Designing a minibinder against a Mut7-C RNAse domain-containing protein

The target was a Mut7-C RNAse domain-containing protein with this sequence: MADRLLLDAMLGKLATYLRMCGYDAAYALDRGIEADDRLLAIADAEDRTLLTRDRQLATRAADSLLLASHDVNEQLRELQDAGYELTLATPPVRCGTCNGHLDAVGADEPTPASVPSPDAESVWQCRDCGQYFWQGSHWDDVAQTLDEL

The starting binder was this: MLSAKEFYKYSMNRVEEHSEELDEEELEDIRDVLENIKILNKGKTFTVEKAEKIVRILLRKVRAYR

A model of the two together, with the target as the first chain:
Amino acid sequence: MADRLLLDAMLGKLATYLRMCGYDAAYALDRGIEADDRLLAIADAEDRTLLTRDRQLATRAADSLLLASHDVNEQLRELQDAGYELTLATPPVRCGTCNGHLDAVGADEPTPASVPSPDAESVWQCRDCGQYFWQGSHWDDVAQTLDEL
Amino acid sequence: MLSAKEFYKYSMNRVEEHSEELDEEELEDIRDVLENIKILNKGKTFTVEKAEKIVRILLRKVRAYR
């Protein structure tokens, strides 16, 4: 199973789900990439499986998965059918926003007021973008979506 | 030069000129991408030429899914 993925511009929601499942899932727009040739070059250079709904683009890539569905839940089912494990990573390992690695925030470390206290519940922070994550309602919503596939 | 918000509005207006040629899923796909570009480029500017290129690319992409 390929564990390094590259998602084209139309698959931004899917990228977030895959990151929350622990996959290294690069997203084209994070890289400022809209053009097919640049996307193919990155997929090849980084040995990533290209995920796309574009049949001709998928044929051009050295390694690709063609997705048929517009809807992200159906796209997740297509990945599951292709053999991808789609369960939330426990503990979280990848930032859903930027694909960076998450580090546990120590119980004594200061956090913004909008973030739960790390001595009250587990909190993680992305090394790359600084965003905080915890297992709140969004996490629970994603877990439910994945359970219902 | 266009702000990220002006880029979004300009680009969506250009896409809407093609609305008779696009179904609802295709319009939603394009809107989602343009919203992501806007969000990811807050504080940056776009030329009109860049916005037009992006619109052309997105129209080609949704047609390629057909």
């Amino acid at each position: 199973m390929a564990d390094r993925l590259l998602l084209d511009a139309m698959l931004g929601k899917l990228a977030t789900y895959l990151r929350m499942c622990g996959y290294d899932a690069a997203y084209a727009l994070d890289r400022g990439i809209e053009a097919d040739d640049r996307l193919l070059a990155i997929a090849d250079a980084e040995d990533r499986t290209l995920l796309t709904r574009d049949r001709q683009l998928a044929t051009r890539a050295a390694d690709s998965l063609l997705l048929a569905s517009h809807d992200v839940n159906e796209q997740l089912r297509e990945l599951q059918d292709a053999g991808y494990e789609l369960t939330l990573a426990t503990p979280p390992v990848r930032c859903g926003t930027c694909n960076g690695h998450l580090d546990a925030v120590g119980a004594d470390e200061p956090t913004p007021a909008s973030v739960p206290s790390p001595d009250a519940e587990s909190v993680w922070q992305c090394r790359d973008c600084g965003q905080y994550f915890w297992q709140g309602s969004h996490w629970d919503d994603v877990a439910q979506t994945l359970d219902e596939l | 030069m266009l702000s990220a918000k002006e880029f979004y509005k300009y680009s969506m207006n250009r896409v809407e000129e093609h609305s008779e040629e696009l179904d609802e899923e295709e319009l939603e796909d394009i809107r989602d991408v343009l919203e992501n570009i806007k969000i990811l480029n807050k504080g940056k500017t776009f030329t009109v030429e860049k916005a037009e290129k992006i619109v052309r690319i997105l129209l080609r992409k949704v047609r390629a899914y057909r």

Nothing here was measured; every structure and outcome was a computed prediction.

The first candidate, Ile54Phe in the binder's third helix, was predicted to bind less well than the parent sequence, at this point the starting design. The ring lay against the target's Glu34 as isoleucine had, but the binder's Ile57 lost that same partner, perhaps crowded away.

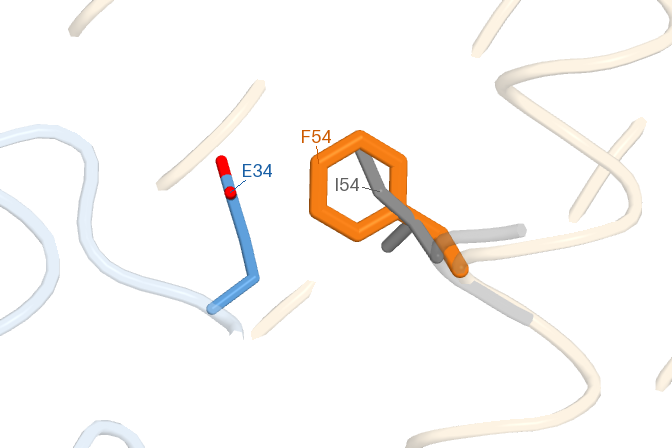
Ile54Phe beside the target's Glu34, with the old side chain gray, the new one orange and target residues blue. Only one of the repeated predictions is pictured each time, with dashes for its possible hydrogen bonds; the discussion ignores those that don't recur across predictions.

When Lys61Arg was applied, modelled binding weakened. Lysine had touched the target's Met10 and paired with Asp36. Arginine added salt bridges to Asp8 and Asp54 and a hydrogen bond to the Glu34 backbone, while the binder's Glu28 left the target's His70. These richer contacts did not explain the decline.

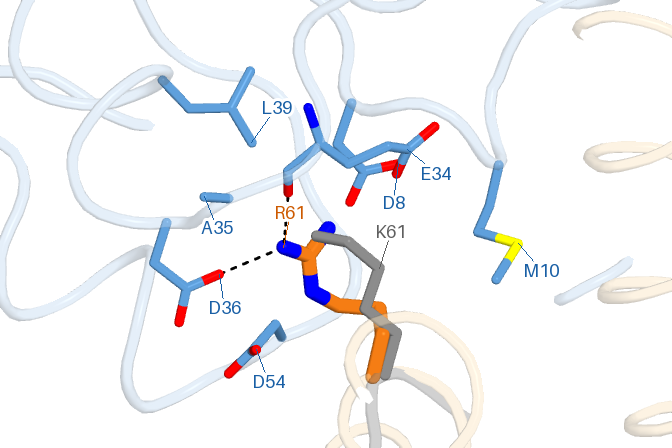
Lys61Arg among the target's Asp8, Met10, Glu34, Asp36 and Asp54.

Glu25His, in the second helix, was predicted to reduce affinity. Both side chains rested on the target's His70, which may have preferred an acidic neighbor. The binder's Val33 also lost touch with the target's Ala9.

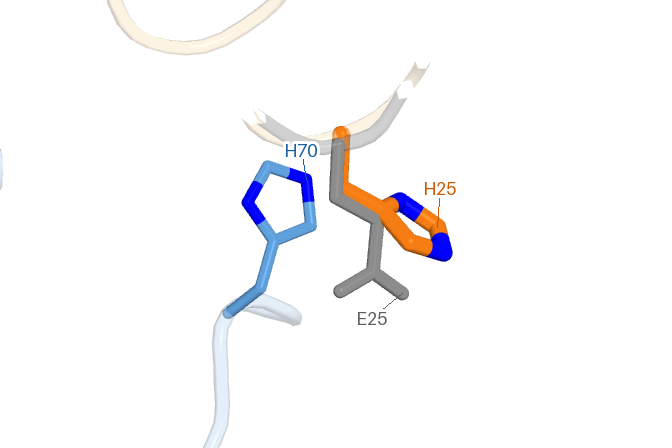
Glu25His next to the target's His70.

With Val62Ala introduced, computed binding weakened sharply. Valine and alanine each only grazed the target's Met10, and the binder's Glu28 left the target's His70. These changes hardly accounted for so large an effect.

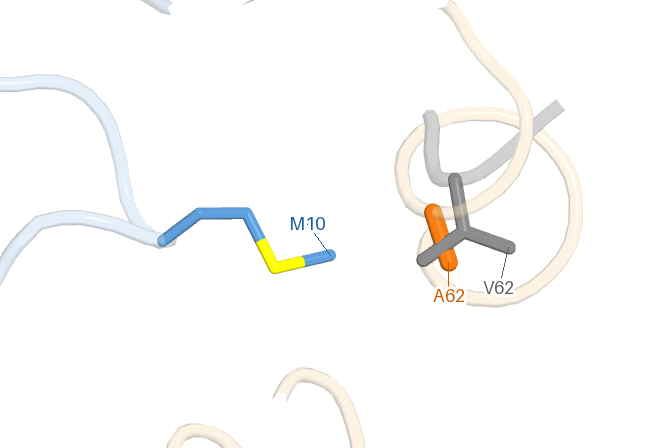
Val62Ala near the target's Met10.

Ala64Phe weakened the predicted interaction. Alanine had skimmed the target's Asp54, whereas the ring reached Gln56, and the binder's Lys61 gained a salt bridge to Asp54. The contacts offered no clear reason for the loss.

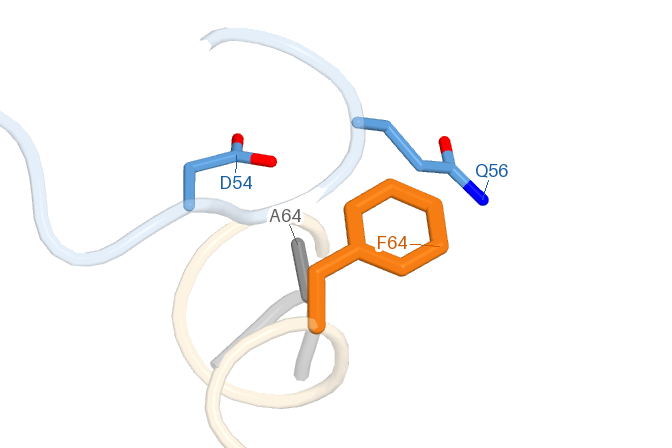
Ala64Phe with the target's Asp54 and Gln56.

Asp29Gly, in the second helix, disfavored binding in the model. Aspartate had touched the target's Met10, formed a salt bridge with Arg53 and hydrogen-bonded to His70; glycine merely brushed Met10. Losing those polar links probably mattered, as might glycine's tendency to loosen helices.

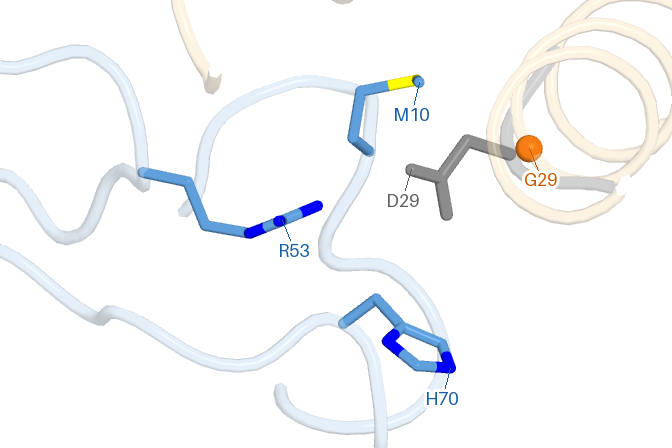
Asp29Gly facing the target's Met10, Arg53 and His70.

Following Val33Trp, the target was expected to be bound far less well. Valine had nestled against the target's Ala9 and Met10, but the mutant could not be placed reliably. The large indole presumably did not fit.

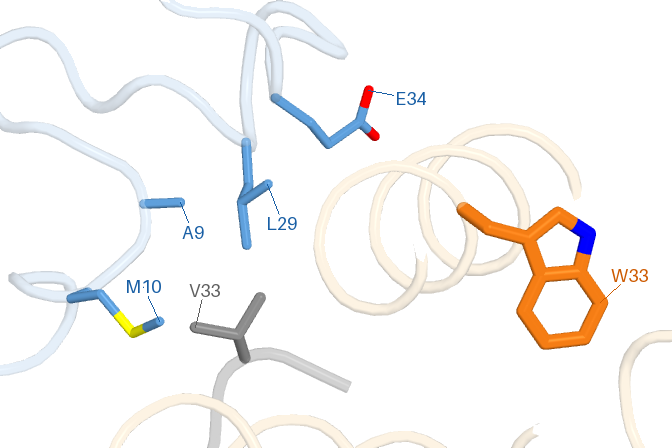
Val33Trp laid onto the earlier design's pose, near the target's Ala9, Met10, Leu29 and Glu34.

When Val62Ile was applied, predicted binding fell. Isoleucine made fuller contact with the target's Met10, but the binder's Asp29 lost its own contact there. With alanine also unfavorable, valine appeared to suit this parent sequence best of those tried.

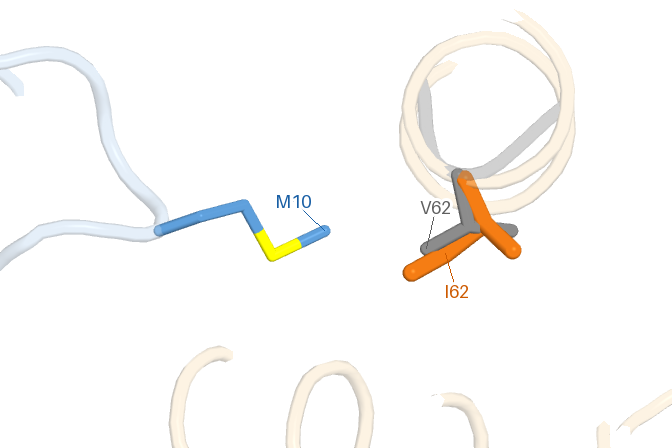
Val62Ile beside the target's Met10.

Leu40Arg/Leu58Gln was predicted to reduce affinity greatly, and no trustworthy binding arrangement emerged. The binder's Leu40 had lain on the target's Leu29, and Leu58 had just reached Met10. Polar replacements plausibly spoiled hydrophobic packing, though neither could be blamed individually.

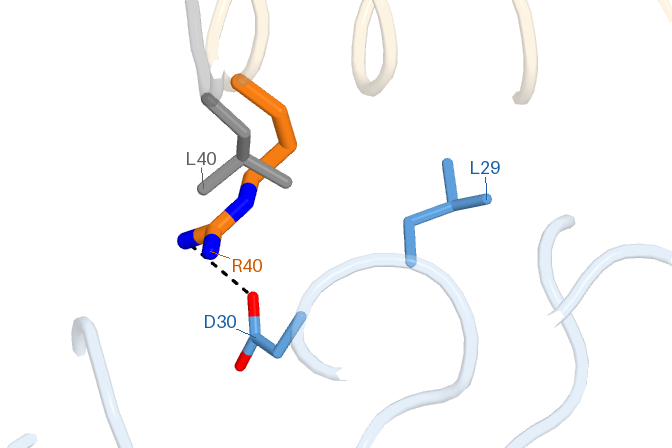
Leu40Arg near the target's Leu29 and Asp30.

With Asn36His/Arg60Lys introduced, modelled binding improved, and this candidate became the parent sequence. Asn36, in the second helix, had hydrogen-bonded to the target's Tyr27. Histidine instead settled against a target helix at Gly12, Lys13 and Thr16, hydrogen-bonding to the Gly12 backbone and Thr16; an imidazole can both pack and make such bonds. Lys60 bonded to the target's Glu34 backbone, where arginine had lacked a lasting partner. The binder also repositioned, bringing its Leu40 to the target's Thr97 and its Lys53 to Gly32. Credit could not be divided between the mutations.

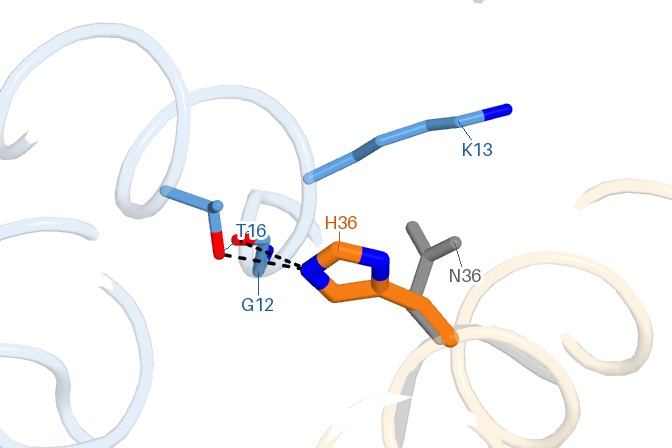
Asn36His with the target's Gly12, Lys13 and Thr16, the old binder laid onto the new pose.

Ile57Leu/Lys60Tyr weakened the predicted interaction. Position 57 stayed on the target's Glu34 but exchanged Leu29 for Ala9, and position 60 traded its bond to the Glu34 backbone for one to Asp36. The binder's Lys53 released the target's Gly32, and His36 packed less against Thr16, suggesting that the new seating had been disturbed.

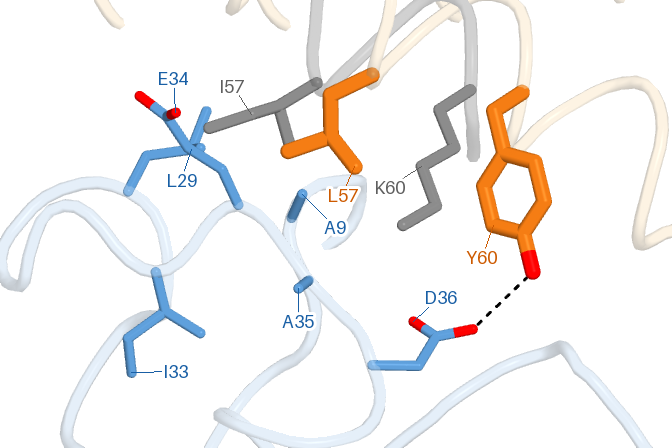
Ile57Leu/Lys60Tyr near the target's Ala9, Leu29, Glu34 and Asp36.

Lys61Arg, now on the Asn36His/Arg60Lys parent sequence, favored binding in the model and was carried forward. Lysine had formed salt bridges with the target's Asp8 and Asp36. Arginine bridged Asp36 and Asp54 while still lying against Asp8 and Met10. The binder's Tyr65 gained a hydrogen bond to the target's Asp8, and Ile57 reached Gly32. A broad guanidinium group can span neighboring carboxylates, but since this mutation had earlier been unfavorable, its benefit apparently depended on how the binder sat.

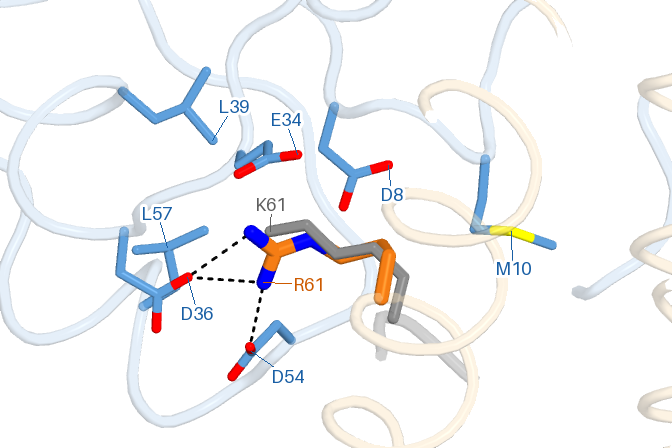
Lys61Arg among the target's Asp8, Met10, Asp36 and Asp54.

Following Leu40Ile, the target was expected to be bound about as well as before. Isoleucine kept the contact with the target's Thr97, and its backbone added a hydrogen bond there. Either aliphatic side chain seemed adequate, and the parent sequence retained leucine.

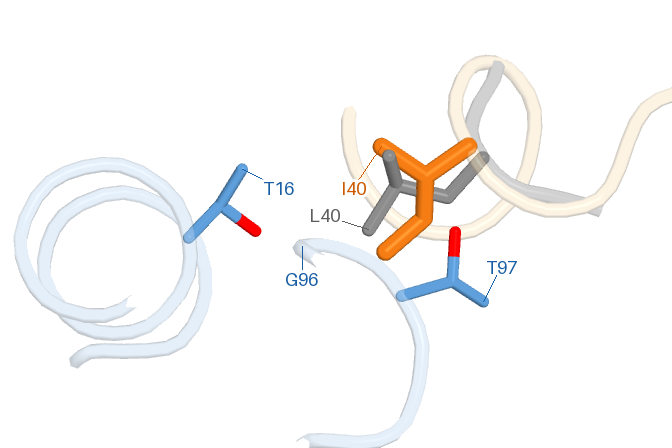
Leu40Ile with the target's Thr16, Gly96 and Thr97.

When Asn41Leu/Ala64Phe was applied, computed binding dropped steeply. Position 41 lost a faint contact with the target's Thr97, and position 64 still only skimmed Asp54. Farther away, the binder's Lys53 released the target's Gly32 and Arg56 lost its salt bridge to Glu34. The harm may therefore have been indirect, although Ala64Phe had also been unfavorable alone.

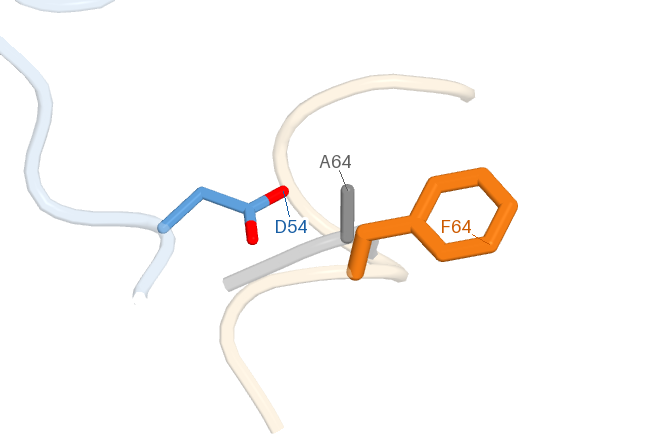
Ala64Phe near the target's Asp54.

Leu40Glu/Ile57Trp was predicted to reduce affinity severely. Glutamate stayed on the target's Thr97. Where isoleucine had touched Leu29, Gly32 and Glu34, tryptophan spread over Ala9 and much of the stretch from Ala28 to Leu39, hydrogen-bonding to Asp36. However, the binder's Asp29 lost its salt bridge to the target's Arg53, and His36 its bond to Thr16. Added bulk may have pried the second helix away, though the glutamate could also have contributed.

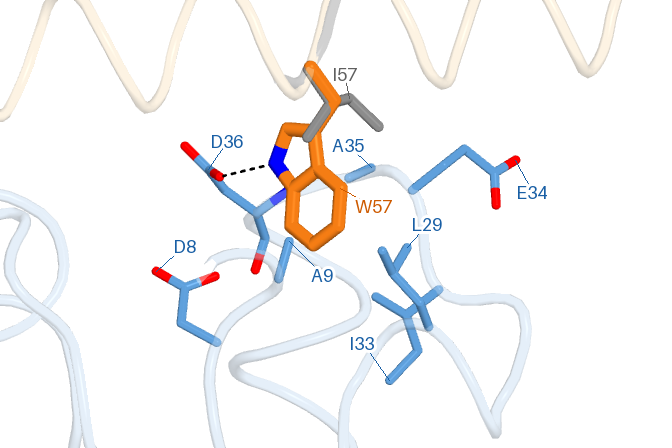
Ile57Trp near the target's Ala9, Leu29, Glu34 and Asp36, the old binder laid onto the new pose.

With Glu25Ile/Leu58Tyr introduced, modelled binding became much weaker. Isoleucine touched the target's His70 but could not keep glutamate's hydrogen bond. Tyrosine retained leucine's contacts with the target's Ala9 and Met10 but lost Leu29. The binder moved, and its His36 left the target's Gly12, Lys13 and Thr16 for Tyr27 and Leu29. Either mutation might have unseated it.

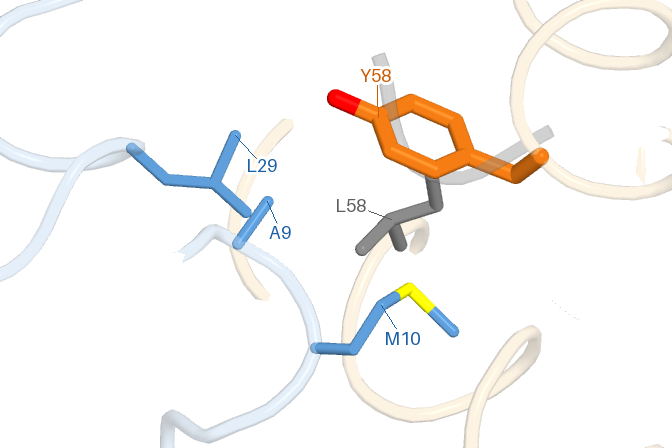
Leu58Tyr with the target's Ala9, Met10 and Leu29.

Ile39Tyr left the predicted interaction essentially alone and was not kept. Isoleucine had no persistent partner, and tyrosine only brushed the target's His138, consistent with a position at the edge of the interface.

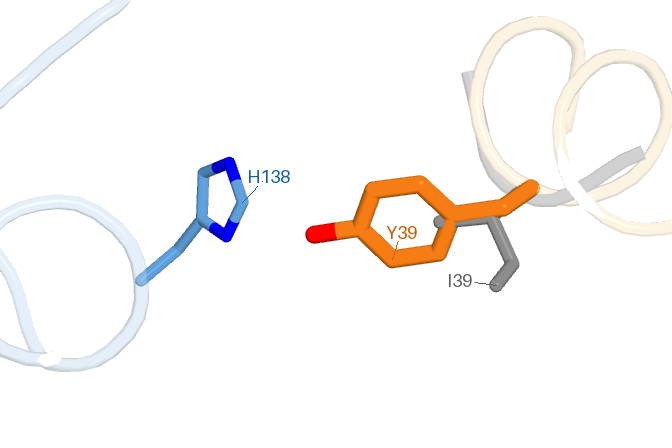
Ile39Tyr near the target's His138.

Lys53Glu/Val62Asn had a roughly neutral influence on computed binding, so the parent sequence stood. Glutamate gave up lysine's hydrogen bond to the target's Gly32 backbone, and asparagine lost valine's contact with Met10. New contacts, from the binder's Asp29 to the target's Met10, Ile57 to Ile33 and Lys60 to Glu34, may have compensated. Valine at 62 was thus not required in every setting.

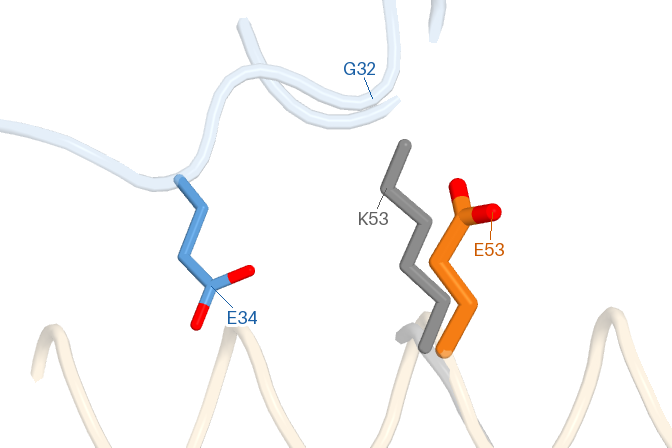
Lys53Glu near the target's Gly32 and Glu34.

Following Tyr65Gln, the target was expected to be bound about equally well, and the mutation was not adopted. Glutamine stayed against the target's Arg53 and Asp54 but lost tyrosine's contacts with Asp8 and Met10, including the hydrogen bond. That bond was therefore unlikely to explain the gain from Lys61Arg on its own.

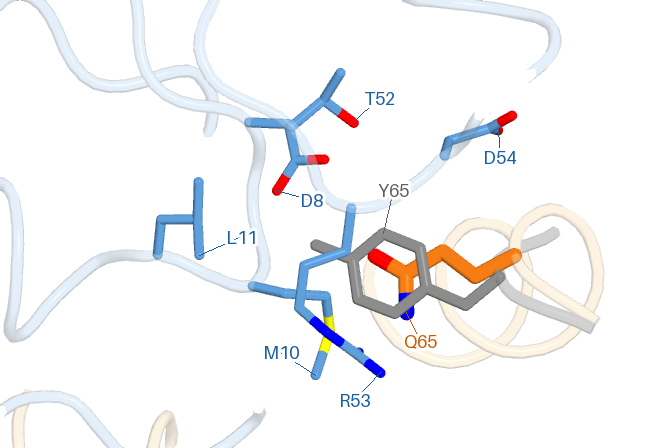
Tyr65Gln among the target's Asp8, Met10, Arg53 and Asp54.

The best design overall was Asn36His/Arg60Lys/Lys61Arg, with a confidently modelled interface and far better predicted binding than the start. Its sequence was: MLSAKEFYKYSMNRVEEHSEELDEEELEDIRDVLEHIKILNKGKTFTVEKAEKIVRILLKRVRAYR

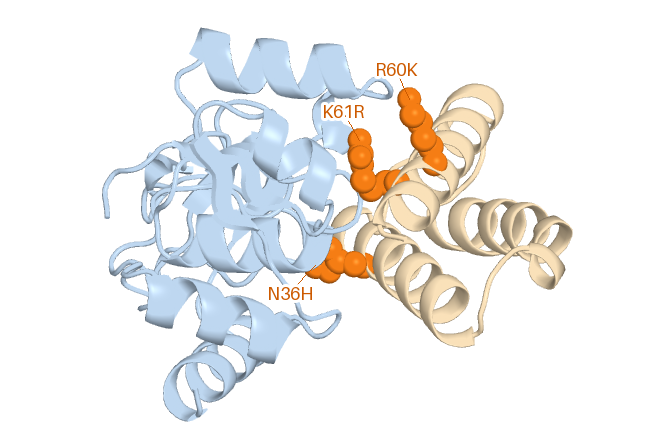
The final complex, with the target pale blue, the binder pale orange and side chains differing from the start as orange spheres.

For this target, the predictions favored a binder that covered the hydrophobic Ala9, Met10 and Leu29 with modest aliphatic side chains, here Val33, Ile54, Ile57 and Leu58, and placed leucine or isoleucine at position 40 against the target's Thr97. Around that patch they favored matched polar groups: the binder's Glu25 and Asp29 toward the target's His70 and Arg53, and His36, introduced together with Lys60, against the target's Gly12, Lys13 and Thr16. Only with that pair present did they favor arginine at 61, facing the target's Asp36 and Asp54. Binder positions 39 and 65 tolerated the changes tried, as did 53 and 62 when changed together.

The predictions argued against stripping the acid from binder positions 25 or 29, and against large rings at 33, 54 or 64. From paired mutations only, they also cautioned against aromatics at 57 or 58, charge at 40 and a polar side chain at 58. Extra contacts at one position often brought no predicted benefit, particularly when established contacts elsewhere were lost.